The target is an HTH merR-type domain-containing protein from Sphaerisporangium: MTRGAKAVVEATGVPRTTLMRWVEEGLLQPRPRGRGTPQEWPAAEVAIAVLLARLVAAGMHTAPAAAVARTVVAFGLDEVELGQGLTLKIAPPPI

The starting binder is an antibody Fv: VH: QVQLVQSGAELKKPGSSVKVSCKASGYTFTDSGMNWVKQAPGQGLEWIGRIIIPLDIIHYNQDFKDKATLTVDKSTNTAYMELSSLRSEDTAVYYCARQPERRIADWGQGTLVTVSS VL: DIQMTQSPSTLSASVGDRVTITCKASENIDKYVSWYQQKPGKAPKLLIYGASNLRTGVPSRFSGSGSGTDFTLTISSLQPDDFATYYCGQAANSLNTFGQGTKVEVK

Predicted starting complex, target first:
């Protein structure tokens, strides 16, 4: 299942301009389309975008947040070791 | 074409250690995880652990955390597994296996480690 | 840890038979199960991932189904090349686990 950018804006809660900036910076990778066609967002990429938004809202810088979000979704992690004896635990989003 | 080429068979004495290598090619090494899997003679597959290379995150099967040490060398696209304090029950074929996402996709040819007096 | 229980452990079949192998997870793993084929002296080979997705180059007589905790590998018409051991594996979280294997042998 794929989604359009409007649905991703709603799911992440970030402004569309922020979402598009993350795409331009290579932090998010929706499927590109030809000129003038809407981007398609696979379910995995939507999940990455949502987690990226959560991590940024929690104060993480965008580049490390994107790397963490992609790894967490790709491997199904519920925690990430940050080093220095610190562990990030990732709870499922509230229902 | 993904290839995982493992180091050759090893014959070891009890109490020694062994380091098995797994050289990867045909994909971006730093975008995947690398797993290690044990298969004792006539037995099934037993997961040892994995390095998630993008973030250098290592997960171990609890049964192997005091036996196996996983490392990578990103400059040579090579993963390593070291087995310590070898005993006869460590005799097995050991596979490296690439994990791009929530599936193990590609396997090395296996390395036979034999532990005998 | 998520445990994967395969059944049967051994299955005797003839060429042309429909073969079904099941795998049960100890907790919900959505669709994050894969099926592997292994022949003696060879590395395992990925057949199916995400419960039902056939890997490129795998014959269409192989199919997978299920979600949650109960998963099935089906071979619609067994061929001589299909006598092998089959494993399920889960990668739904930070740990991977395999089922104990199902040996499919000549009847």

The site comprises helical residues of the target (A67, V68, T71, V73, A74, F75), a loop (G76, L77, D78), a strand (E79, V80, E81) and the C-terminal P94 and I95. Binder residues carry H: for the heavy chain or L: for the light chain, and are numbered sequentially along each. Target residues have no prefix.

At the start, H:R50, H:I52, H:Q99 and H:R102 surround F75. H:I52 also meets L77, and H:L55 lies against A67, V68 and T71. H:R102 also touches G76 and hydrogen-bonds to the backbone of V73 and A74. All structures and outcomes here are computed predictions, not measurements, and real binding may differ. Each design is compared with the parent sequence, the best one up to that point.

## Design 1: CDR-H1 and CDR-L3

Following H:G33->P and L:S94->R, predicted affinity for the target falls sharply relative to the parent sequence. Beforehand, H:G33 only grazes F75, and L:S94 grazes G76 and L77. The mutant cannot be placed reliably on the target, so its contacts offer no explanation, and neither mutation can be blamed alone. Both are dropped.

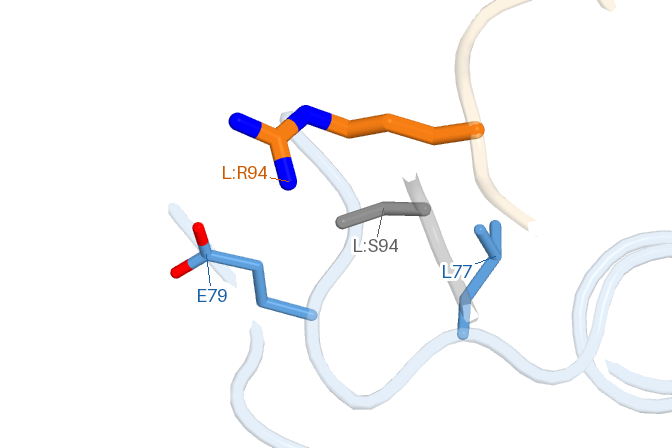
L:S94->R near target L77 and E79, with the old side chain in gray, the new one in orange and target residues in blue. Each close-up shows one of several predicted models, with close polar atoms joined by dashes; the text follows the consensus of the predictions, so the two can differ.

## Design 2: CDR-H2

In mutant H:I57->F, predicted target binding is enhanced. Isoleucine hardly reaches T71, L77 and V80, whereas phenylalanine rests against T71 and V80, probably filling the space between helix and strand. H:H59 gains contact with L77 and a hydrogen bond to the E79 backbone, and the L:S94 backbone bonds to D78. These gains seem to outweigh the loss of F75 contacts from H:R50 and H:Q99, and of the bond between H:R102 and A74. The mutation is kept.

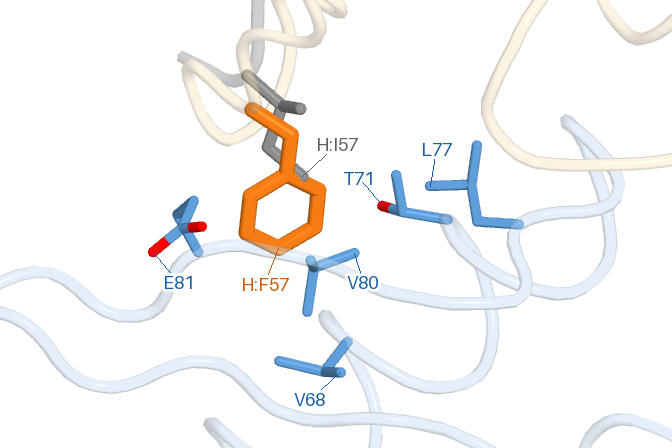
H:I57->F among target V68, T71, L77, V80 and E81.

## Design 3: CDR-H3 and CDR-L3

H:P100->S with L:S94->R: a better predicted binder than the parent sequence. L:R94 keeps its backbone bond to D78 and trades the serine's side-chain hydrogen bonds for packing and salt bridges with D78 and E79. H:S100 loses the proline's faint touch on F75, and H:Q99 replaces H:R102 against that ring.

A positive charge suits the acidic pair, although the gain cannot be assigned to either mutation alone. Arginine's presence here also casts suspicion on H:G33->P in design 1. Both new mutations are carried forward.

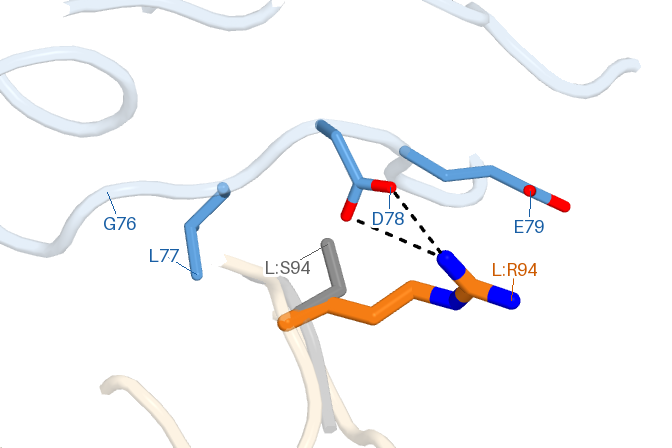
L:S94->R beside target G76, L77, D78 and E79.

## Design 4: CDR-H2 and CDR-H3

Following H:L55->Y and H:E101->L, the modelled complex is much less stable. Tyrosine retains the contacts of H:L55 with A67 and T71 but loses V68. H:L101 settles against A74, which the glutamate only brushed. The ring may fit the helix poorly, or removing the charge may be costly, but the two effects cannot be separated. Neither mutation is kept.

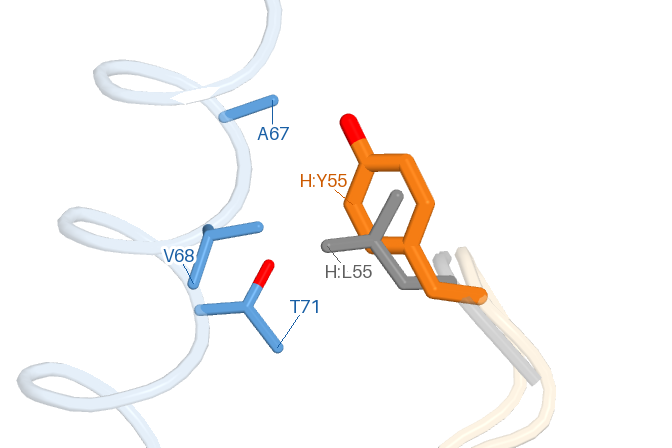
H:L55->Y with target A67, V68 and T71.

## Design 5: CDR-H1

The H:G33->D variant, set against the parent sequence, is predicted to be a far weaker binder. Glycine sits at the edge of F75, and with aspartate there is no dependable binding pose. A charged side chain may be hard to accommodate beside that ring. Since the proline-containing design also failed, there may simply be little room here. Glycine stays.

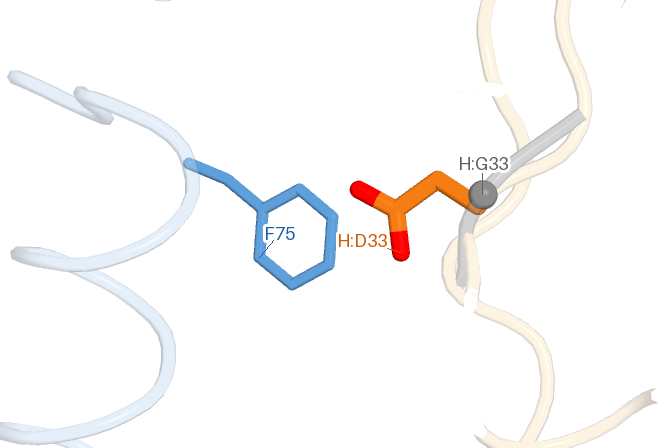
H:G33->D, overlaid on the parent's pose, near target F75.

## Design 6: CDR-H1

H:D31->W, compared with the parent sequence, is predicted to reduce affinity greatly. Aspartate has only marginal contact with F75, and the mutant's position on the target is uncertain, so the contacts do not explain the loss. The mutation is discarded.

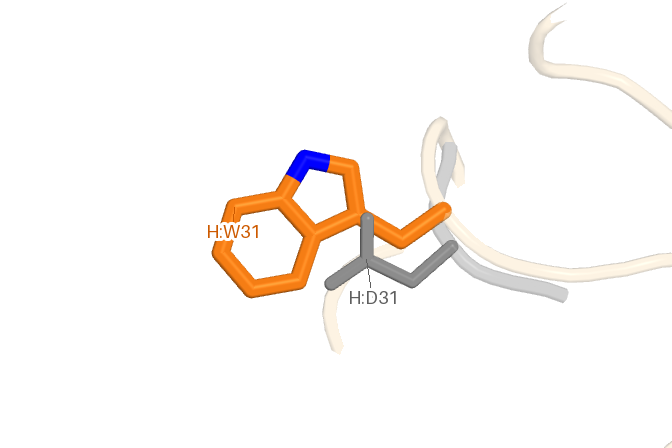
H:D31->W, overlaid on the parent's pose, with no target residue close enough to draw.

## Design 7: CDR-H2

Expected affinity following H:F57->Y drops steeply from that of the parent sequence. Tyrosine keeps T71 and V80, adds L77 and E81, and hydrogen-bonds to the E81 backbone, while L:R94 loses its packing against D78. The added contacts make the size of the drop hard to explain. One possibility is that accommodating a hydroxyl in this largely nonpolar spot disturbs the fit nearby. Phenylalanine is retained.

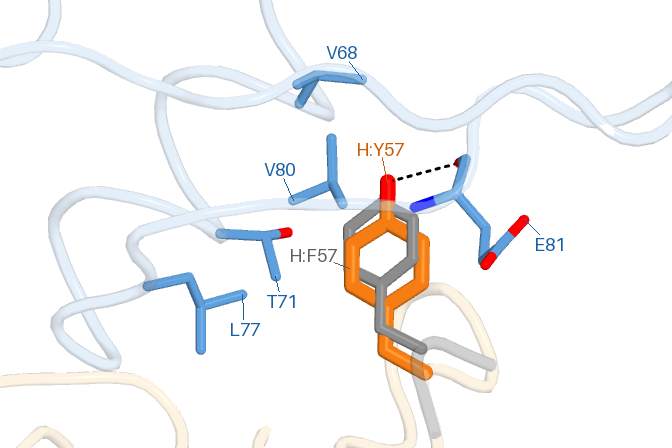
H:F57->Y among target V68, T71, L77, V80 and E81.

## Design 8: CDR-H2

In mutant H:L55->N, computed target binding is roughly preserved. Leucine's nonpolar contacts with A67 and V68 give way to hydrogen bonds with T71 and the A67 backbone, and packing against T71 persists. Elsewhere, H:I52 reaches T71, H:E101 reaches A74, and H:R102 shifts from G76 to F75. Polar bonds appear able to compensate for lost packing on this helix. With no clear gain, the parent sequence stands.

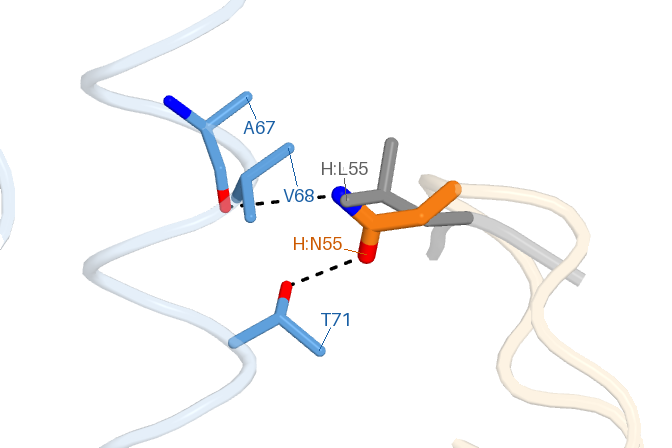
H:L55->N with target A67, V68 and T71.

## Design 9: CDR-H2

H:F57->L: a much worse binder in the prediction. Leucine touches V80 and E81 on the strand but no longer reaches T71 on the helix. H:H59 loses its hold on L77 and E79, and L:R94 loses its backbone bond to D78, although H:R102 regains F75. Much of what arrived with phenylalanine disappears, suggesting that its size and flat shape matter beyond hydrophobicity alone. The mutation is rejected.

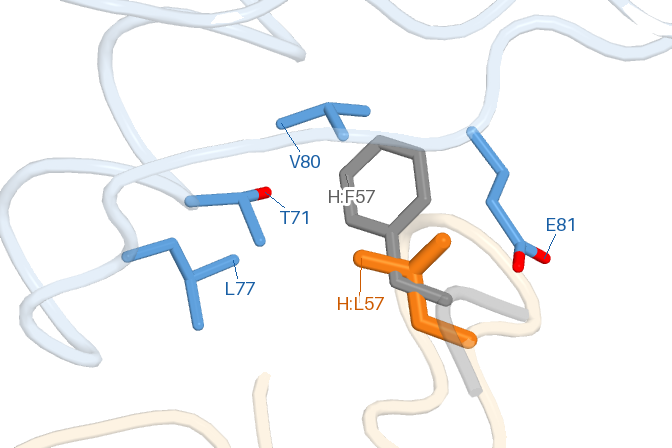
H:F57->L beside target T71, L77, V80 and E81.

## Design 10: CDR-H3

After H:R102->K, the complex is predicted to be far less stable. In the parent sequence, arginine lies against G76 and hydrogen-bonds to the P94 backbone. Lysine contacts F75 and G76 but lacks that bond. Meanwhile, H:F57 gains L77 and L:R94 loses packing with D78. Because the charge is unchanged, arginine's longer reach and hydrogen-bonding guanidinium group are the likely difference. Arginine stays.

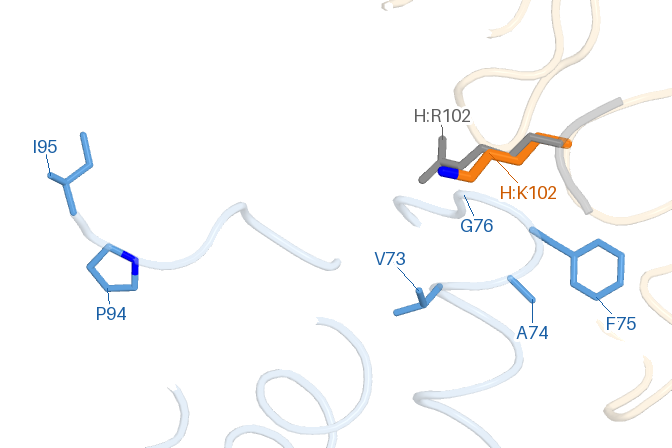
H:R102->K with target V73 to G76, P94 and I95.

## Design 11: CDR-L3

The L:A92->G variant is modelled as binding about as well as the parent sequence. Alanine only skims G76 and glycine makes no lasting contact, while L:R94 picks up L77. The methyl group seems to contribute little, and the mutation is not carried forward.

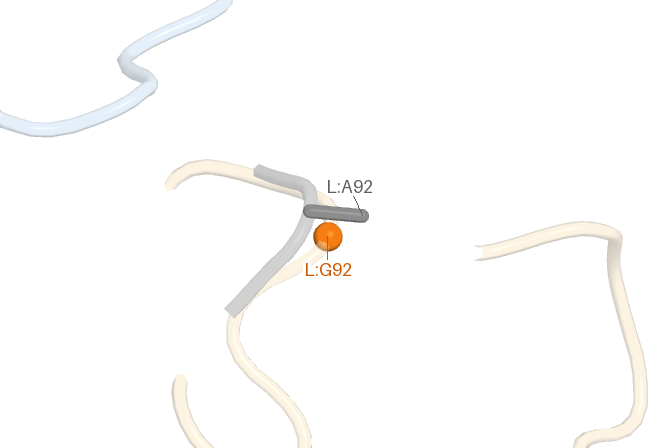
L:A92->G, with no target residue close enough to draw.

## Design 12: CDR-H3

Relative to the parent sequence, H:R102->L is predicted to reduce affinity severely. No reliable pose emerges. Leucine's shorter, nonpolar side chain cannot supply arginine's hydrogen bond to P94, and may not reach G76. Together with the lysine result, this suggests a specific need for arginine, which is retained.

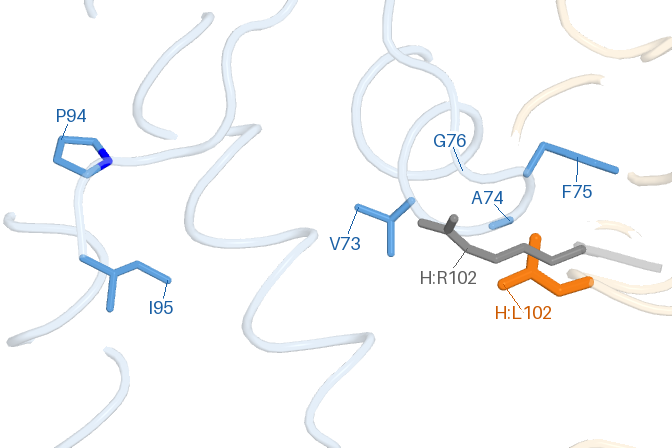
H:R102->L with target V73 to G76, P94 and I95.

## Design 13: CDR-L1

With the parent sequence as reference, computed affinity following L:Y32->P decreases. Tyrosine leans on I95, whereas proline has no consistent target contact. Packing is also lost between H:I52 and L77 and between L:R94 and D78. Removing the aromatic ring probably uncovers I95, and proline may also reshape the binder's loop. The mutation is dropped.

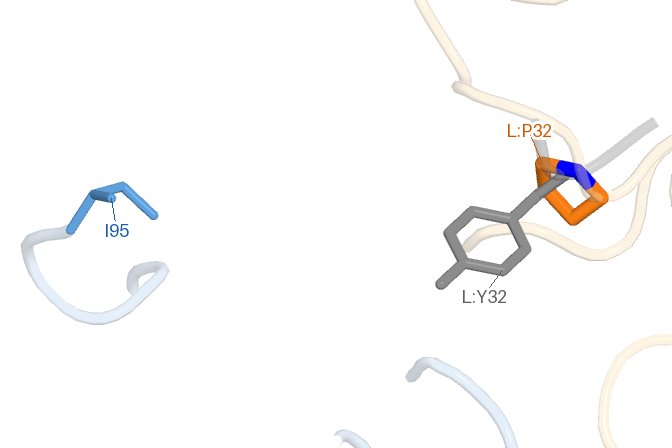
L:Y32->P near target I95.

## Design 14: CDR-L1

Mutant L:D30->W shows enhanced target binding in the prediction. Aspartate makes no stable contact, but tryptophan reaches I95, and H:F57 adds contact with L77. A broad aromatic surface plausibly suits the nonpolar side chain of I95 better than a small acid does, extending the interface at its edge. The mutation joins the parent sequence.

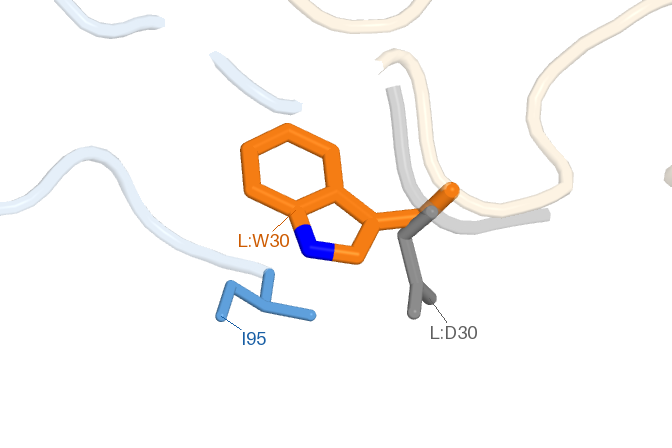
L:D30->W near target I95.

## Design 15: CDR-H2

H:H59->R: a far worse predicted binder than the parent sequence. Histidine touches L77 and bonds to the E79 backbone. Arginine instead lies along E79 and forms salt bridges with D78 and E79. H:L55 and H:F57 lose helix contacts with A67 and T71, respectively, and gain strand contacts, while L:R94 loses its backbone bond to D78. A second arginine may compete for acids that L:R94 already engages and pull CDR-H2 out of place. Histidine stays.

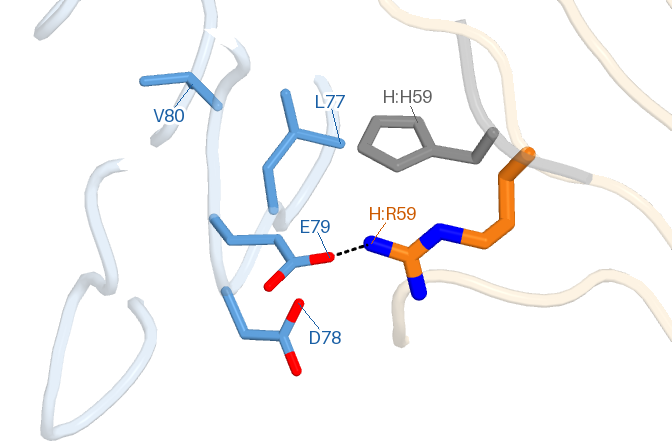
H:H59->R beside target L77, D78, E79 and V80.

## The resulting binder

Design 14 is the best overall, with a confidently modelled interface and far better predicted binding than the start. It carries H:I57->F, H:P100->S, L:D30->W and L:S94->R.

Its sequence is: VH: QVQLVQSGAELKKPGSSVKVSCKASGYTFTDSGMNWVKQAPGQGLEWIGRIIIPLDFIHYNQDFKDKATLTVDKSTNTAYMELSSLRSEDTAVYYCARQSERRIADWGQGTLVTVSS VL: DIQMTQSPSTLSASVGDRVTITCKASENIWKYVSWYQQKPGKAPKLLIYGASNLRTGVPSRFSGSGSGTDFTLTISSLQPDDFATYYCGQAANRLNTFGQGTKVEVK

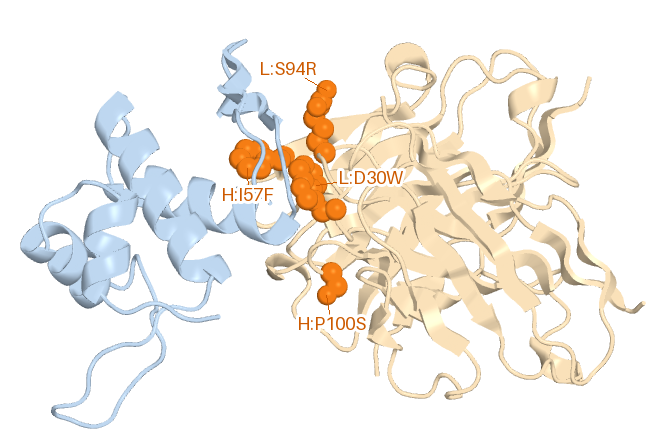
The whole final complex, with the target in pale blue, the binder in pale orange and side chains that differ from the start as orange spheres.

## What this target wants

The predictions favor a nonpolar core spanning the target's helix, loop and strand. H:F57 bridges T71, L77 and V80, and outperforms isoleucine, leucine and tyrosine. Around it, H:I52 and H:Q99 cover F75, and H:H59 combines L77 packing with a bond to the E79 backbone. Against the helix, H:L55 and H:N55 serve about equally.

At the edges, the predictions favor H:R102 for reaching the P94 backbone, and the aromatic L:W30 and L:Y32 around I95. They also appear to favor a single arginine, L:R94, at D78 and E79, although its benefit is seen only together with H:S100.

They disfavor a second arginine in place of H:H59, lysine or leucine for H:R102, proline for L:Y32, and the substitutions tried at H:D31 and H:G33, even though those two residues hardly touch the target. Extra hydrogen bonds or salt bridges do not ensure better predicted binding, especially when they come at the expense of existing contacts.